Client: My target is an ArnR1-like winged helix-turn-helix domain-containing protein.

Target sequence: MVKVITELEKTILLSALILTRGNTKKLFKEDEIVLKFPMRQRKTVRRFVKKLVKEGYLVESSGKNYRLSEEGLKIATRLLHEGGTFV

Starting minibinder: SSEEEFKEALERFMRAIASRLLRELPDDEEIRRKVEELEEKFEEASLEQLVELFFDLLAIYFAYVLKREEEEQ

What is the site like?

Consultant: It is mostly helical, with hydrophobic target residues L8, L14, I18 and L80, polar T11 and S15, charged E7 and K36, and loop residues R21, F37 and F86. The binder meets it with helices 1 and 3. All structures and outcomes here are computed, with no experiment behind them.

Client: The first variant is L58V. Binder L58, in helix 3, rests against target T11.

Consultant: Predicted affinity rises. V58 still touches T11, so the contacts don't explain the gain. This becomes the template, the best design so far, on which further substitutions are made.

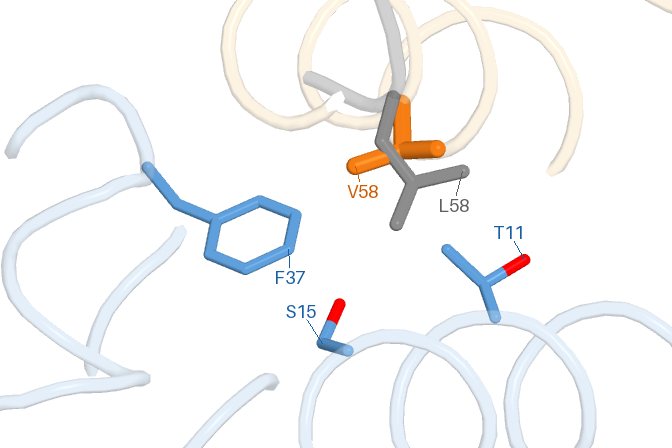
L58V near target T11, S15 and F37, with the old side chain gray, the new one orange and target residues blue. Each close-up shows one of several predicted models, with close polar atoms joined by dashes; the text counts only contacts that most of the models share.

Client: What about F6Y, L10G, R20K and R68Q? In helix 1, F6 touches target I18, R21 and L80, L10 meets I18, and R20 meets V87. In helix 3, R68 forms a salt bridge with target E7.

Consultant: This variant is far less likely to bind, by the model, and has no reliable placement. Glycine may remove packing and loosen helix 1, but its effect isn't isolated.

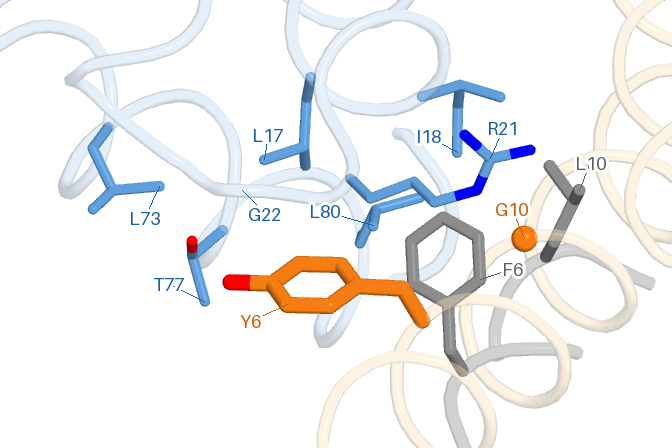
F6Y and L10G near target I18, R21 and L80.

Client: And L47T, V51H, F54L and L66Q, all in helix 3? On the target, L47 touches R21, V51 touches I18, F54 covers L14, S15 and I18, and L66 meets L8 and T44.

Consultant: Predicted affinity falls sharply, and the binder shifts. T47 keeps R21 and H51 hydrogen-bonds to S15, but L54 only grazes I18 and Q66 has no lasting contact. The new polar contacts probably cannot replace the lost hydrophobic packing.

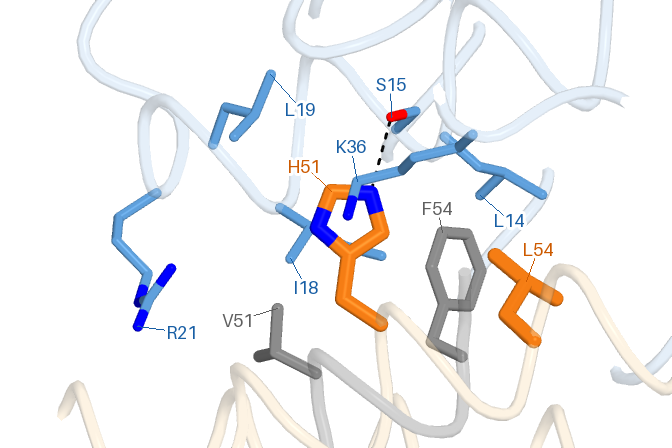
V51H and F54L near target L14, S15, I18 and K36.

Client: Next are L47R, F54Y, F55Y and F62Y. L47 and F54 sit as before. F55 touches target S15, I18, L19 and K36, while F62 lies among L8, T11, I12, F37, Q41, T44 and V45.

Consultant: Together they are expected to hurt badly. Y54 gains hydrogen bonds, but R47 brings a positive charge beside target R21, Y55 loses I18 and L19, and Y62 loses T11 and I12. Repulsion and the cost of burying hydroxyls could both contribute.

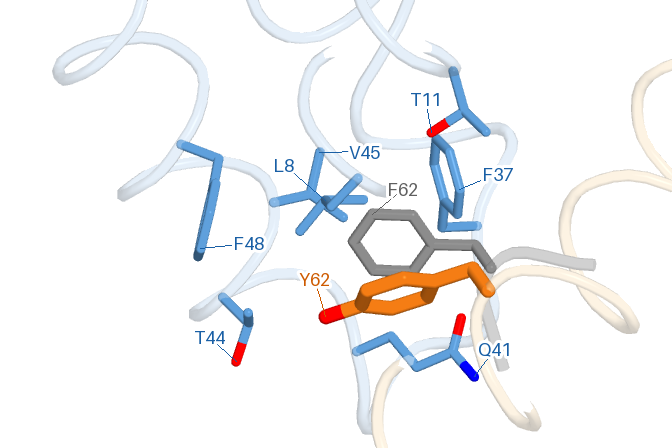
F62Y near target L8, F37, Q41 and T44.

Client: How do R32Q, V58M, A59S and R68K fare? R32, in helix 2, has no stable target contact. V58 touches target T11, A59 touches F37, and R68 pairs with E7.

Consultant: Predicted affinity is about the same, so the template stays. Q32 remains uninvolved, M58 adds F37, and S59 adds target P38 and a backbone hydrogen bond to Q41, while K68 loses E7. Gains and losses may cancel, or each may matter little.

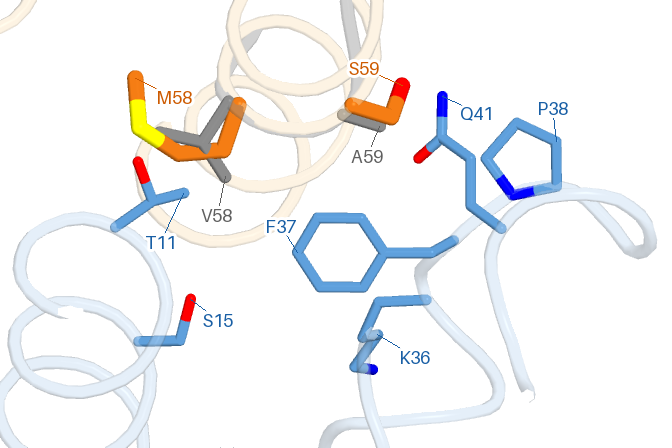
A59S and V58M near target T11, F37, P38 and Q41.

Client: Take R20V, F55D, A63S and V65W. R20 touches target V87, F55 spans S15, I18, L19 and K36, A63 grazes Q41, and V65 meets E7 and L8.

Consultant: By the model, binding becomes much less likely. D55 forms a salt bridge with K36 but gives up its other partners. V20 brushes target F86, while S63 and W65 keep their neighbours. A carboxylate probably suits F55's partly hydrophobic patch poorly, though the other substitutions may share the blame.

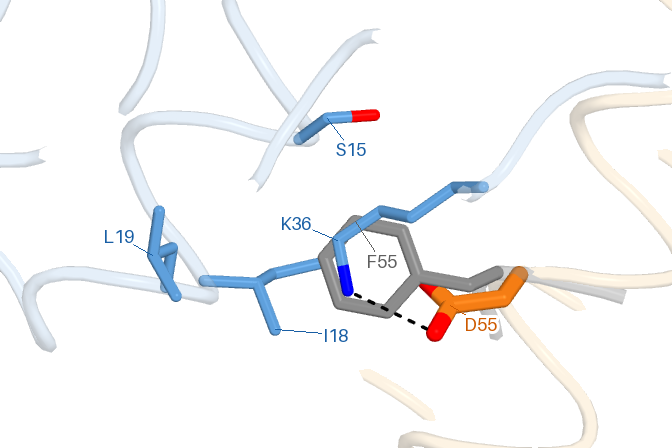
F55D near target S15, I18, L19 and K36.

Client: What does F62V do alone? The ring reaches target L8, T11, I12, F37, Q41, T44 and V45.

Consultant: It is expected to hurt. Valine no longer reaches I12, T44 or V45, and binder A59, L66 and R68 lose contacts too. In this template, nothing appears to compensate for the smaller side chain.

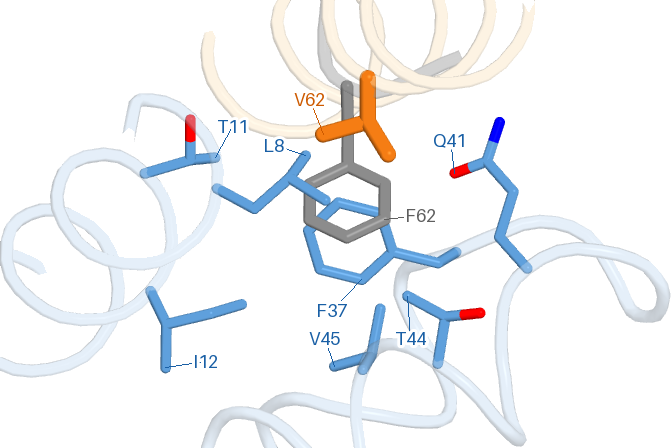
F62V near target L8, I12, F37, T44 and V45.

Client: And A59S alone, where alanine leans on target F37?

Consultant: Predicted affinity holds roughly level, and the substitution isn't kept. S59 retains F37 and adds P38 and a backbone hydrogen bond to Q41. Either small residue seems to fit.

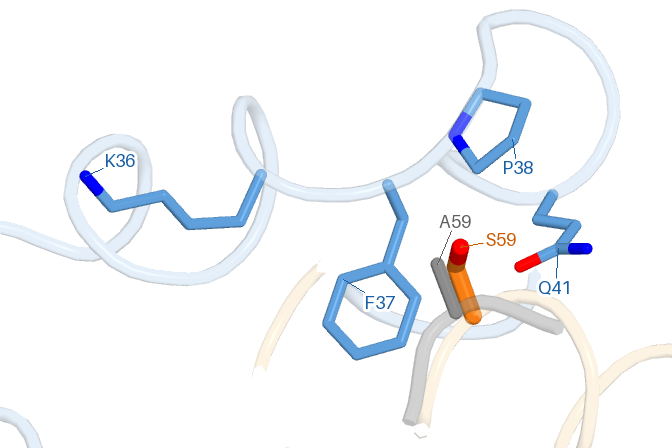
A59S near target F37, P38 and Q41.

Client: What about F54Y alone? F54 lies against target L14, S15 and I18.

Consultant: The variant is about as likely to bind, by the model, so the template is unchanged. Y54 keeps that packing and hydrogen-bonds to S15, including its backbone. Those bonds may just repay the cost of taking the hydroxyl out of water.

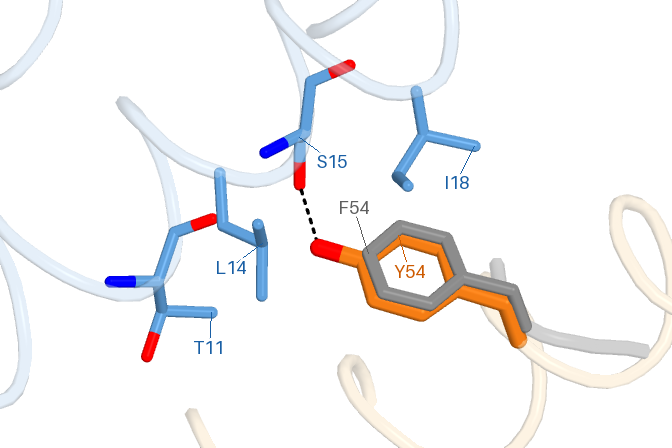
F54Y near target L14, S15 and I18.

Client: And F55M, replacing the ring that touches target S15, I18, L19 and K36?

Consultant: Predicted affinity falls steeply. M55 touches only S15 and K36. As a lone substitution, this shows that position 55 is sensitive. Methionine is hydrophobic too, so the ring's broad, rigid shape may be what counts.

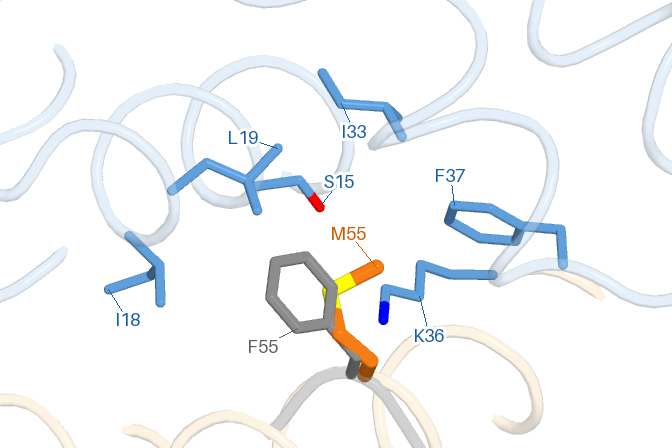
F55M near target S15, I18, L19 and K36.

Client: Consider R20L, F54Y, F62V and A63G. R20 touches target V87, F54 covers L14, S15 and I18, F62 fills the patch around L8 and F37, and A63 grazes Q41.

Consultant: The combination is expected to help, and it becomes the template. L20 has no stable contact. Y54 keeps its packing and hydrogen-bonds to S15 and the backbone of T11 and S15. V62 holds L8, T11, F37 and Q41, and G63 still grazes Q41. Binder V58 gains target F37, while A59 trades F37 for P38 and a backbone hydrogen bond to Q41. Binder R68 loses its salt bridge.

Alone, F62V is unfavourable and F54Y neutral, so context matters. Smaller residues at 62 and 63 may let helix 3 settle differently, but no single substitution can take the credit.

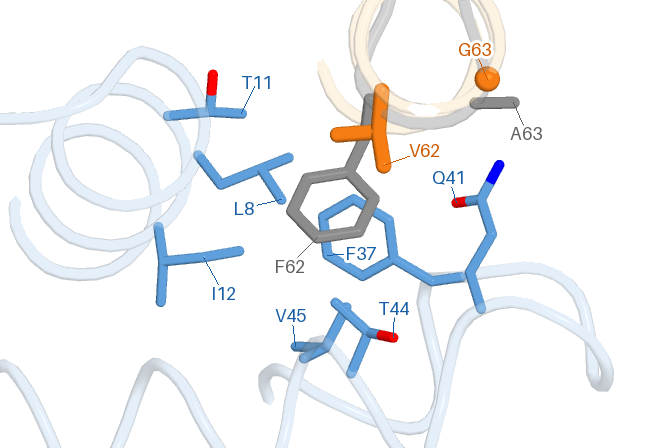
F62V and A63G near target L8, T11, F37 and Q41.

Client: On that template, what of F13L, F55K, Y61R and R68E? F13 touches target L14, L80, G83 and F86, and F55 now meets S15 and K36. Y61 hydrogen-bonds to E7 and touches F86, and R68 grazes E7.

Consultant: Binding is far less likely, by the model, and no dependable arrangement emerges. Three aromatic rings are gone, and K55 and E68 could face like charges at target K36 and E7. Any of these might contribute.

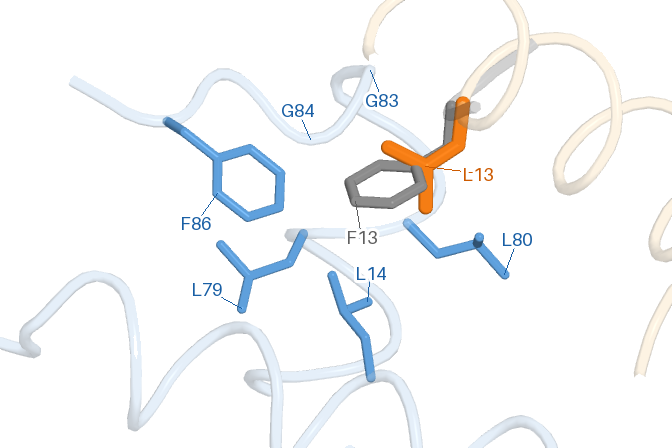
F13L near target L14, L80, G83 and F86.

Client: What about R68N alone, given that R68 only brushes target E7?

Consultant: Predicted affinity falls. N68 makes no lasting contact, and binder V65 loses target L8, although F55 regains L19. These small changes don't clearly explain the drop.

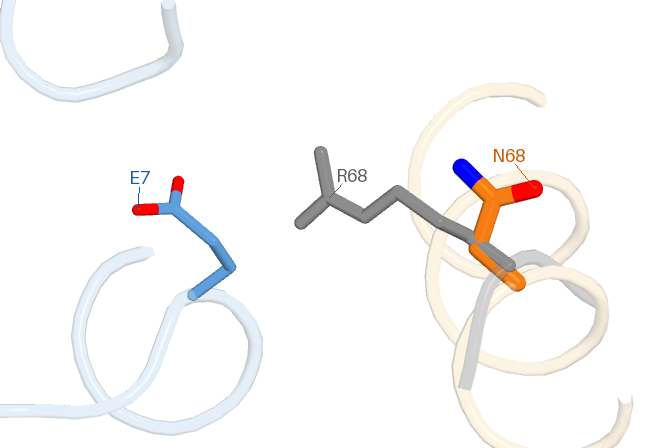
R68N near target E7.

Client: And I17A, in helix 1? I17 just reaches target G83.

Consultant: It is expected to make little difference and isn't carried forward. A17 touches target F86, while binder V65 loses E7. A large side chain seems unnecessary at 17.

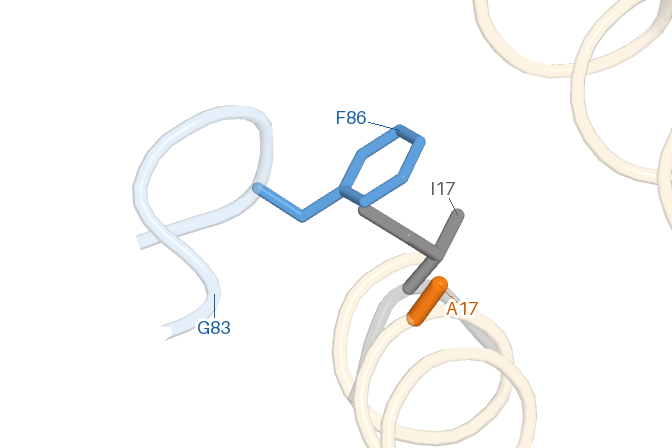
I17A near target G83 and F86.

Client: How about A16D, F55L, A59R and L66Y? A16 skims target G83 and G84, F55 meets S15 and K36, A59 engages P38 and Q41, and L66 touches L8.

Consultant: They are expected to hurt greatly, and the binder cannot be placed with confidence. Losing the ring at 55 is a plausible cause, as is forcing larger, charged residues into alanine sites.

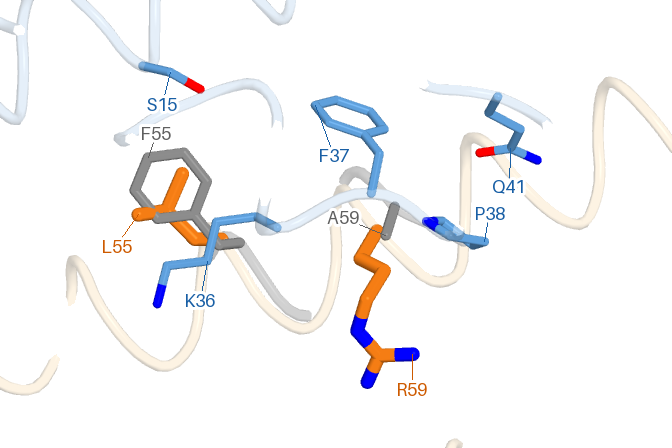
F55L and A59R near target S15, K36, P38 and Q41.

Client: What happens with F6M, Y61R, V62T and V65Q? F6 touches target I18, R21 and L80, and Y61 engages E7 and F86. V62 meets L8, T11, F37 and Q41, and V65 meets E7 and L8.

Consultant: There is a large fall in predicted affinity. M6 keeps only R21, T62 keeps only Q41, and Q65 merely grazes E7. R61 forms a salt bridge with E7 but loses F86. The widespread loss of hydrophobic packing probably outweighs that charge pair.

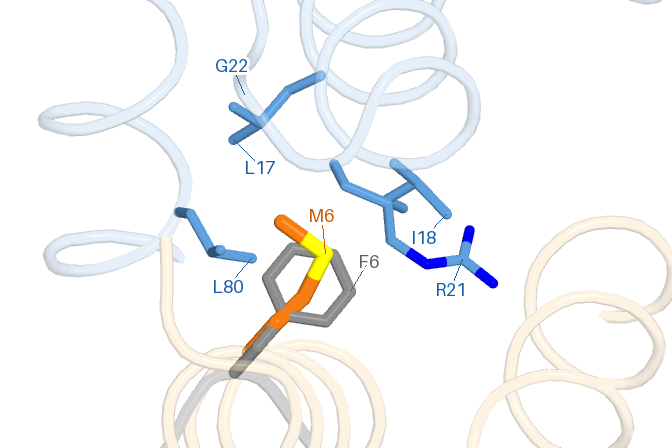
F6M near target I18, R21 and L80.

Client: Which design comes out best overall?

Consultant: The template carrying L58V, R20L, F54Y, F62V and A63G. It is more likely to bind than the start, by the model, and its interface is confidently predicted.

Final sequence: SSEEEFKEALERFMRAIASLLLRELPDDEEIRRKVEELEEKFEEASLEQLVELYFDLVAIYVGYVLKREEEEQ

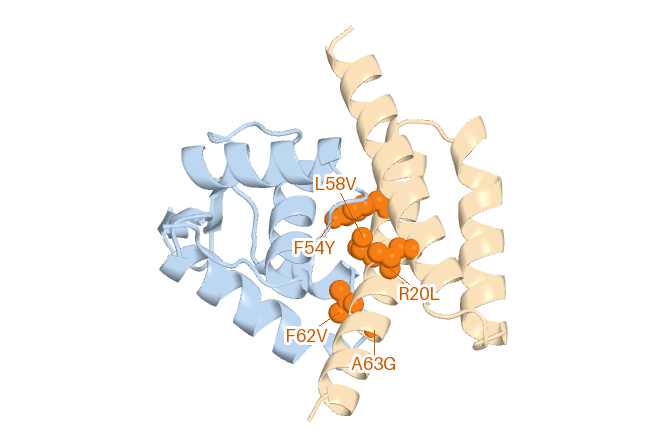
The final complex, with the target pale blue, the binder pale orange and side chains that differ from the start as orange spheres.

Client: So what does this target want from a binder?

Consultant: The predictions favor a hydrophobic face across two helices. On helix 1, F6, L10 and F13 cover target L14, I18, L80 and F86, though they are only ever changed in groups. On helix 3, phenylalanine at 55 has the clearest support, since every variant replacing it fares far worse. Position 54 suits phenylalanine or tyrosine against target L14, S15 and I18, and Y61 offers both a hydrogen bond to target E7 and packing on F86.

They also favor valine at 58, a small residue at 59, and hydrophobic residues at 62, 65 and 66 around target L8. Valine at 62 comes out ahead only alongside R20L, F54Y and A63G. The predictions argue against asparagine at 68 and, less directly, against glycine at 10, like charges near target E7, R21 or K36, and trading aromatic packing for a salt bridge.